# A nanobody against a Terrabacteria RNA-binding protein

The target is an RNA-binding protein from the Terrabacteria group.

Target sequence: MTSPTPQDVLIGTEGIRLGAFLKFAGVLDSGGDVKEAIIDGYVQVNGEIDRRRGRQLQVGDVVTFEGRSFRVQA

Starting nanobody, numbered sequentially rather than by an antibody scheme: QVQLQESGGGLVQAGSSLRLACAATGSTSNIKVMGWYRQAPGKQRGMVAIINRGGIARYADSVKGRFTISRDNAKNTVYLQMNSLKPEDTATYYCHASSNVYTGGTYYLQQYWGQGTQVTVSS

All structures and binding effects here are model predictions, and experiments might show something different.

(1) The first candidate carries Asn52Asp in CDR2 and is predicted to bind far worse than the starting design. The binder's Asn52 lies against the target's helical Phe24 and hydrogen-bonds to its backbone. The mutant has no reliable pose, but aspartate plausibly suffers from placing a negative charge beside an aromatic ring and backbone oxygens.

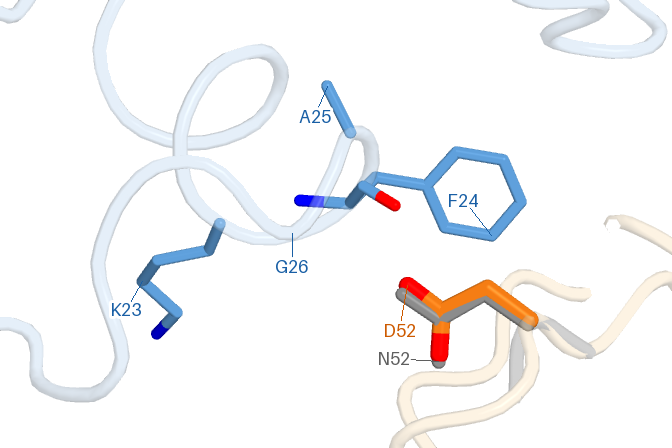
Asn52Asp beside the target's Lys23 to Gly26, with the old side chain gray, the new one orange and target residues blue. Throughout, dashed lines are the polar contacts of just the one model drawn; the description keeps to bonds found in a majority of the models.

(2) With Arg58Asp, also in CDR2, predicted affinity decreases sharply. The binder's arginine hydrogen-bonds to the target's Thr13 and the backbone of Ile11, and rests against Ile16 and Phe24. Short, acidic aspartate probably supplies neither the reach nor the hydrogen-bond donors for this loop, and the model cannot place the mutant with confidence.

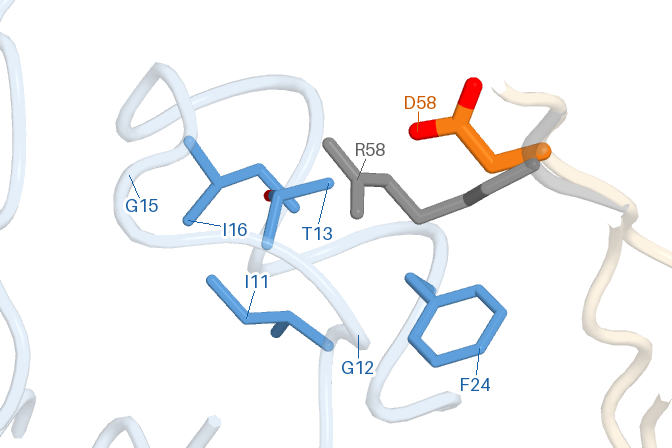
Arg58Asp with the target's Ile11, Thr13, Ile16 and Phe24.

(3) Ser98Ala and Asn100Leu, together in CDR3, give a candidate predicted to bind worse. Ser98 only grazes the target's Leu10, as Asn100 does Gln7 and Asp8. Both mutations remove polar groups, but such light contacts and an uncertain new pose leave the loss unexplained.

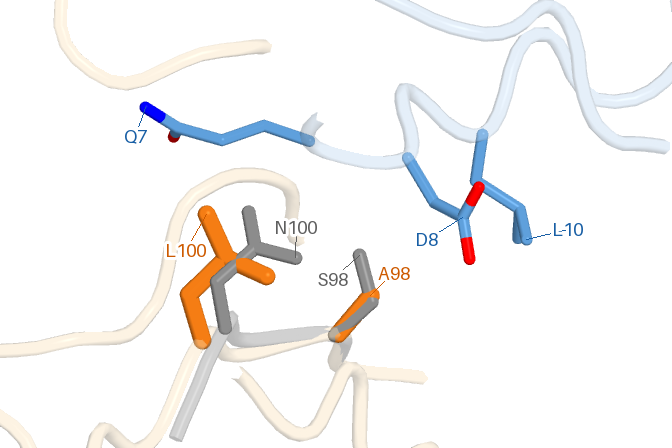
Ser98Ala and Asn100Leu near the target's Gln7, Asp8 and Leu10.

(4) Pairing Ile50Leu in CDR2 with Leu109Val in CDR3 decreases predicted affinity. Ile50 sits against the target's Ile11 and Phe24, and Leu109 against Asp8. Both positions stay hydrophobic, so altered shape may be the cause, though no dependable pose emerges and either mutation could be responsible.

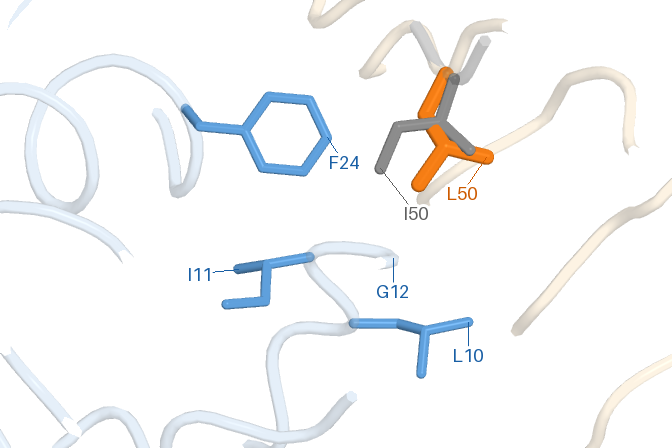
Ile50Leu among the target's Leu10, Ile11, Gly12 and Phe24.

(5) The candidate with Ser98Thr and Leu109Ile is predicted to bind worse. These CDR3 residues originally lie by the target's Leu10 and Asp8, respectively. Each replacement branches close to the backbone, which may crowd the loop against the target's strand, but the pose is unresolved and the effects cannot be separated.

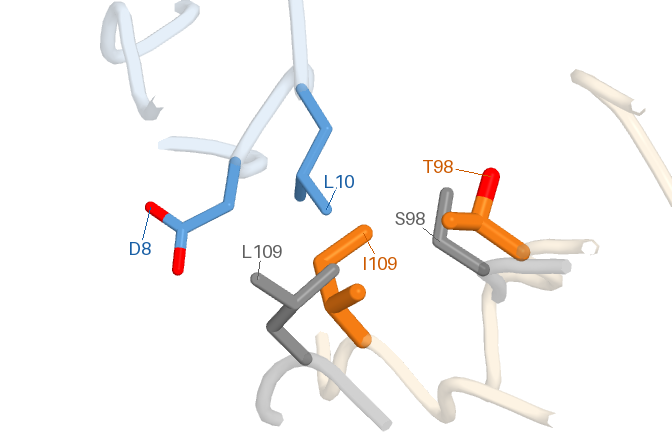
Ser98Thr and Leu109Ile beside the target's Asp8 and Leu10.

(6) Leu109Glu alone brings a large decrease in predicted affinity. The mutation puts a carboxylate where leucine touches the target's acidic Asp8. Charge repulsion and lost hydrophobic contact are reasonable explanations, although there is no trustworthy pose to confirm them.

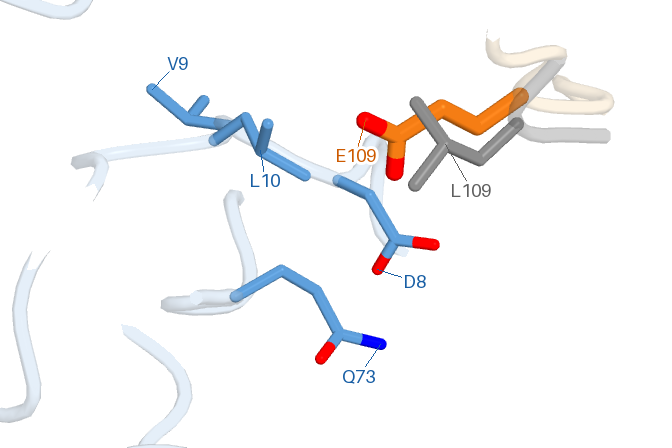
Leu109Glu near the target's Asp8, Val9 and Leu10.

(7) With Lys32Asn in CDR1, the nanobody is predicted to bind better, and this becomes the best design so far. Both lysine and asparagine only brush the target's Gln7, while the binder's Thr106 loses contact with Thr5. The contacts do not explain the gain; a shorter, neutral side chain may simply be easier to accommodate.

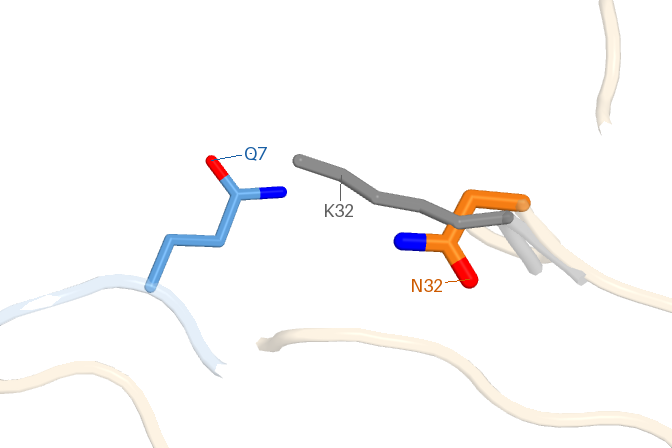
Lys32Asn near the target's Gln7.

(8) Adding Ile50Phe and Ile56Val in CDR2 gives a candidate predicted to bind far worse than the best design so far. Both isoleucines press on the target's Phe24, and Ile50 also meets Ile11. A ring at 50 may overfill the space while valine at 56 covers less of Phe24, but the mutant has no settled pose and neither change is tested alone.

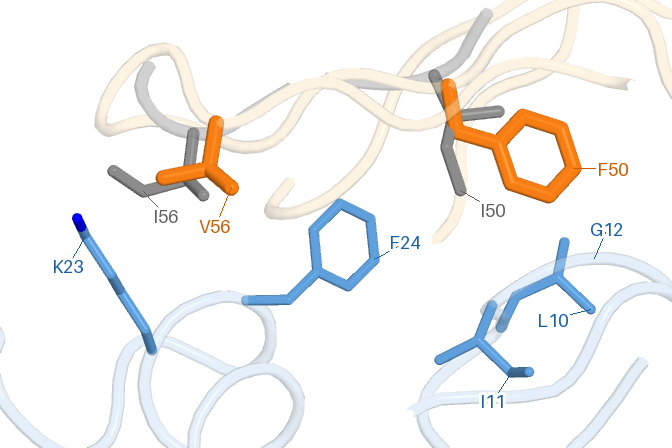
Ile50Phe and Ile56Val around the target's Ile11, Lys23 and Phe24.

(9) For Arg58Asn, predicted affinity decreases. Asparagine keeps the hydrogen bond to the target's Ile11 backbone and the contact with Phe24, but no longer reaches Thr13 or Ile16. Elsewhere, the binder's Asp61 gains a backbone hydrogen bond to Glu14, and His96 replaces Leu109 and Gln111 against Leu10. A short donor apparently does only part of arginine's job.

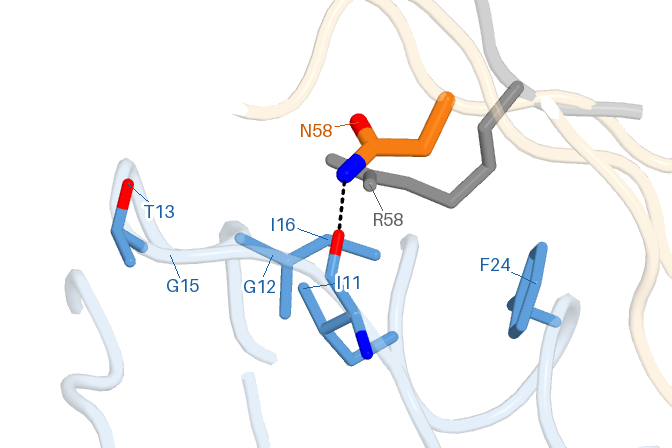
Arg58Asn with the target's Ile11, Thr13, Ile16 and Phe24.

(10) The Asn52Phe candidate is predicted to bind much worse. Phenylalanine cannot make asparagine's hydrogen bond to the target's Phe24 backbone, and its ring may be too bulky for the space beside the helix. Crowding remains an inference, since the model finds no convincing pose.

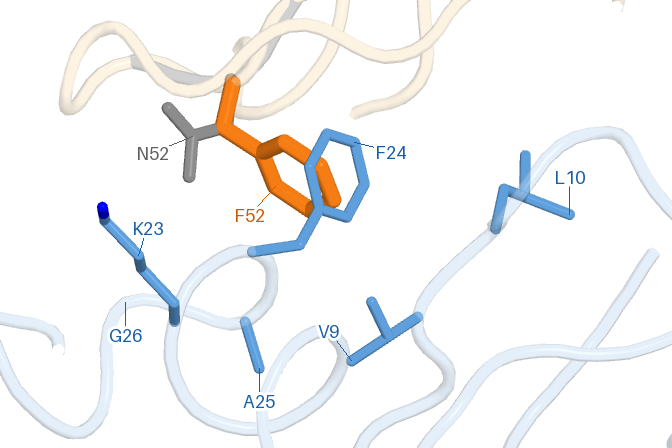
Asn52Phe near the target's Lys23, Phe24, Ala25 and Gly26.

(11) Combining Asn100Ala and Tyr107Asn in CDR3 decreases predicted affinity. In the best design so far, Asn100 lies against the target's Gln7 and hydrogen-bonds to the Asp8 backbone; alanine hardly reaches either. Asn107 retains tyrosine's contact with Gln7 and adds hydrogen bonds to Thr5 and Pro6. Those bonds near the target's N-terminus seem not to repay the loss of the Asn100 amide, the tyrosine ring, or both.

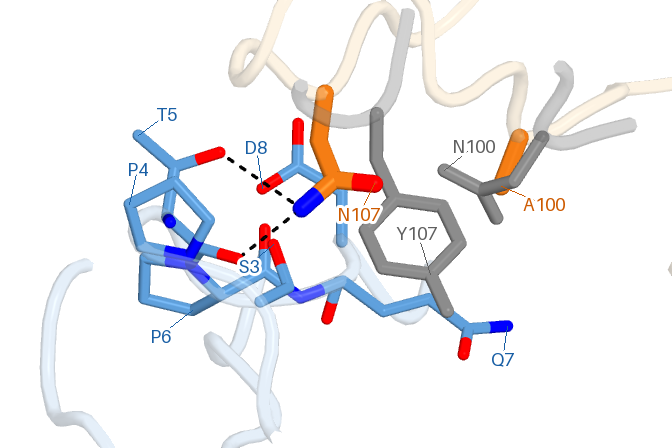
Asn100Ala and Tyr107Asn along the target's Thr5 to Asp8.

(12) Ser98Ile makes predicted affinity decrease steeply. Serine is only just in contact with the target's Leu10, and the mutant cannot be positioned reliably. Isoleucine might crowd the interface or disturb CDR3, so a hydrophobic neighbor does not necessarily mean there is room for a larger hydrophobic side chain.

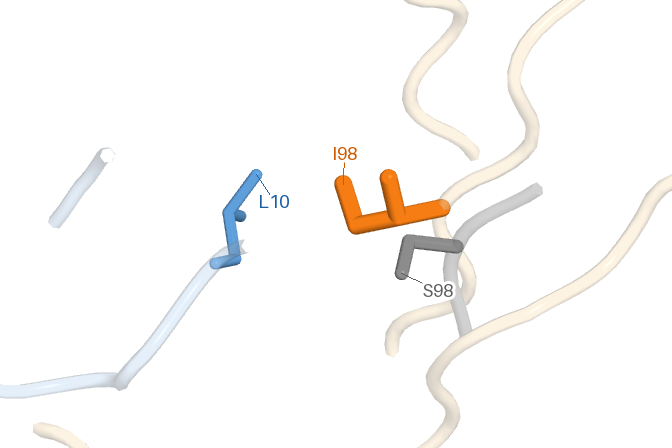
Ser98Ile beside the target's Leu10.

(13) With Asn52Ile and Ile56Asp in CDR2, predicted affinity increases, and both mutations are carried forward. Ile52 gives up the backbone hydrogen bond to the target's Phe24 but lies against both Lys23 and Phe24. Position 56 exchanges isoleucine's contact with Phe24 for a salt bridge to Lys23. The pose shifts: the binder's Asn32 now hydrogen-bonds to the backbone of Lys23 and Phe24 and touches Gly26, while Asn100 loses its contacts with Gln7 and Asp8, and Tyr107 no longer rests on Gln7. The pair seems to suit lysine's hydrocarbon stem and charged tip, though neither mutation can be credited alone. Position 52 evidently can do without its hydrogen bond, suggesting that charge and bulk are the obstacles for aspartate and phenylalanine there.

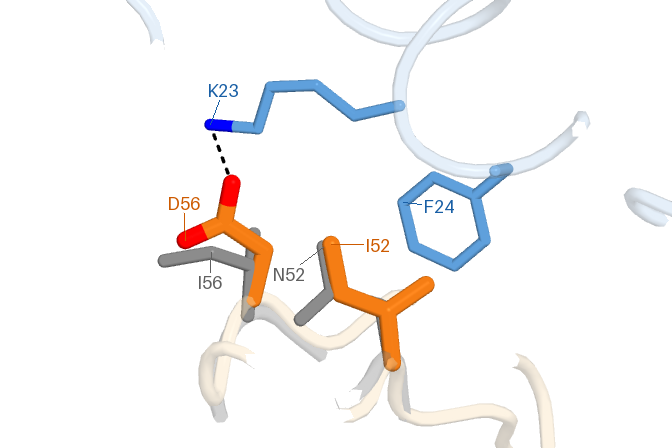
Asn52Ile and Ile56Asp at the target's Lys23 and Phe24, with the two designs superimposed.

(14) The candidate with Val33Ile in CDR1 and Tyr108Val in CDR3 is predicted to bind better and becomes the best design so far. Ile33 meets the target's Phe24 as valine does, perhaps more snugly with its extra carbon. Position 108 only skims Gln7 and Arg68, before and after. The binder's His96 gains contact with Leu10, and Asn32 loses contact with Gly26. Which mutation supplies the gain is unknown.

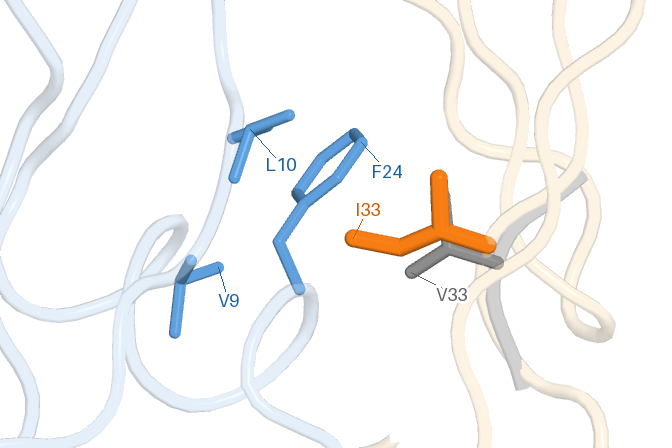
Val33Ile near the target's Val9, Leu10 and Phe24.

(15) Arg58Asn in CDR2, combined with Gln110Leu in CDR3, decreases predicted affinity. Arg58 now hydrogen-bonds to the backbone of the target's Ile11, Glu14 and Gly15 and lies against Ile16 and Phe24. Asparagine keeps only the bond to Ile11, though the binder's Met47 gains contact with that residue. Neither side chain at 110 touches the target consistently, making position 58 the likelier cause.

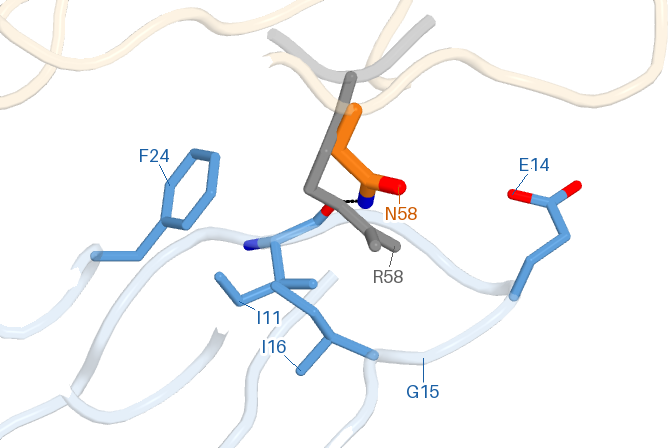
Arg58Asn with the target's Ile11, Glu14, Gly15, Ile16 and Phe24.

(16) Asn32Gly in CDR1 and Asn100His in CDR3 leave predicted affinity about the same, and neither is kept. Glycine loses the hydrogen bonds to the target's Lys23 and Phe24 backbone. Histidine preserves Asn100's bonds to Arg68 and the Ala25 backbone but not to Gly26, while the binder's Val108 settles against Gln7. The lost bonds may be worth little, or the changes may offset each other.

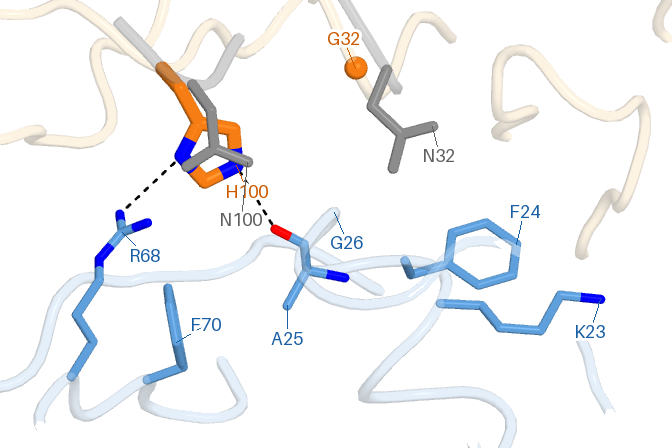
Asn32Gly and Asn100His near the target's Lys23 to Gly26 and Arg68.

(17) Arg58Asn, now alone on the best design so far, is predicted to bind worse. Again only its hydrogen bond to the target's Ile11 backbone survives. The binder's Met47 and Gln111 gain contacts with Ile11 and Leu10, respectively, but Tyr37 loses Leu10 and Asp56 loses a contact with Phe24. The mutation thus causes a predicted loss without Gln110Leu, supporting the view that this loop needs a long hydrogen-bond donor.

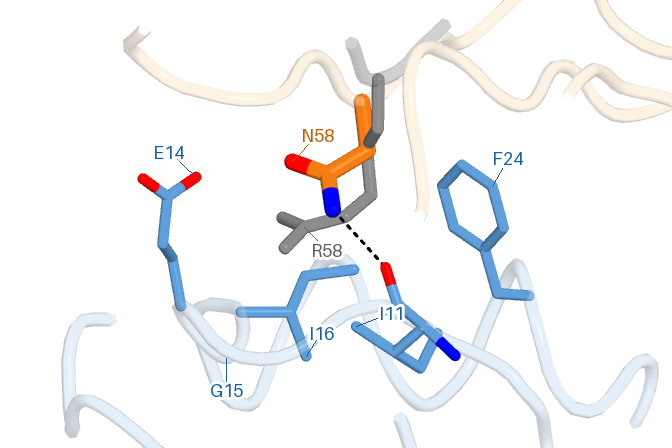
Arg58Asn beside the target's Ile11, Glu14 to Ile16, and Phe24.

(18) With Tyr59His in CDR2 and Val108Ile in CDR3, predicted affinity is essentially unchanged, and the pair is not retained. Old and new side chains alike have only glancing contacts, 59 with the target's Glu14 and 108 with Gln7 and Arg68. The binder's Arg58 loses its hydrogen bond to the Glu14 backbone at no evident net cost.

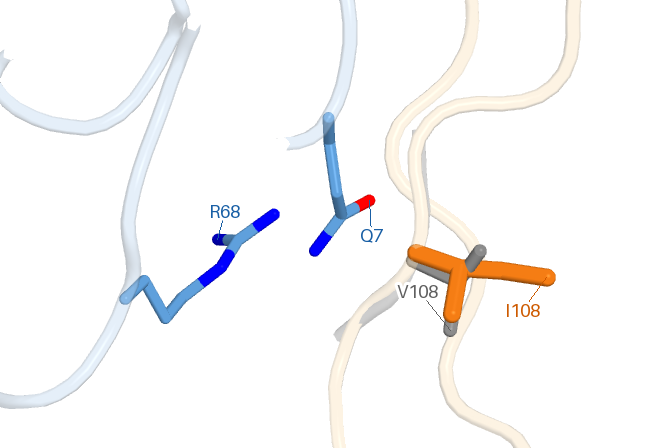
Val108Ile near the target's Gln7 and Arg68.

(19) The Ile51Val candidate, mutated in CDR2, is predicted to bind about as well as the best design so far, which stays in place. Neither side chain makes lasting contact with the target, so removing a methyl group here probably leaves the interface undisturbed.

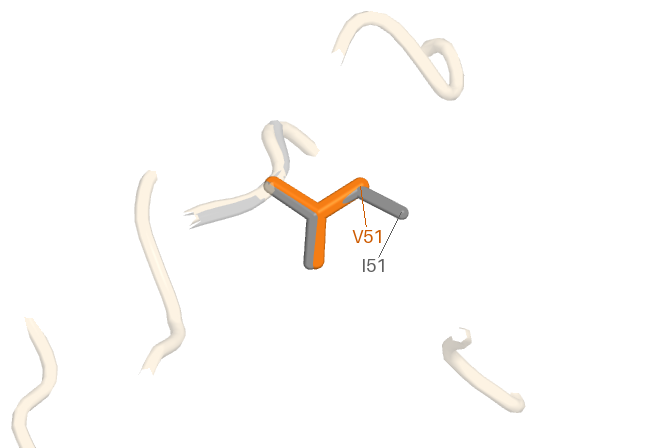
Ile51Val, with no target residue close enough to be drawn.

The best design overall is candidate 14, carrying Lys32Asn, Val33Ile, Asn52Ile, Ile56Asp and Tyr108Val. It is predicted to bind far better than the starting nanobody, with moderate confidence in the modelled interface.

Final sequence: QVQLQESGGGLVQAGSSLRLACAATGSTSNINIMGWYRQAPGKQRGMVAIIIRGGDARYADSVKGRFTISRDNAKNTVYLQMNSLKPEDTATYYCHASSNVYTGGTYVLQQYWGQGTQVTVSS

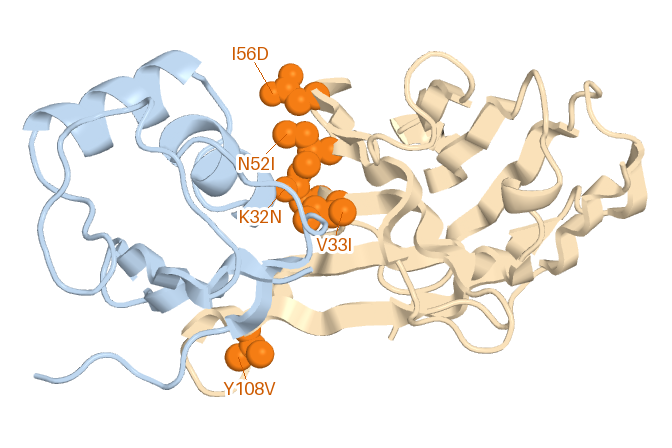
The final complex, with the target pale blue, the binder pale orange and the side chains that differ from the start as orange spheres.

The predictions favor a binder that surrounds the target's Phe24 with medium-sized aliphatic side chains, here isoleucines at 33, 50 and 52, with aspartate at 56 pairing with the target's Lys23. Binder position 58 favors arginine, which reaches the backbone of the Ile11 to Gly15 loop while lying against Ile16 and Phe24. Neutral polar residues suit positions 32 and 100 at the end of the target's helix, although not all their hydrogen bonds appear essential. Along the target's strand, the binder's Tyr37, His96 and Trp113 cover Leu10, while Leu109 meets Gln7 and Phe70, and Tyr107, Leu109 and Gln111 contribute hydrogen bonds involving the backbone.

The predictions disfavor shortening Arg58, an acid or aromatic ring at 52, glutamate at 109 and a bulky replacement for Ser98. Replacing Ile50 is also unpromising, though that evidence comes only from paired mutations. Modest changes at 51, 59 and 108, which have little or no target contact, appear to make little difference.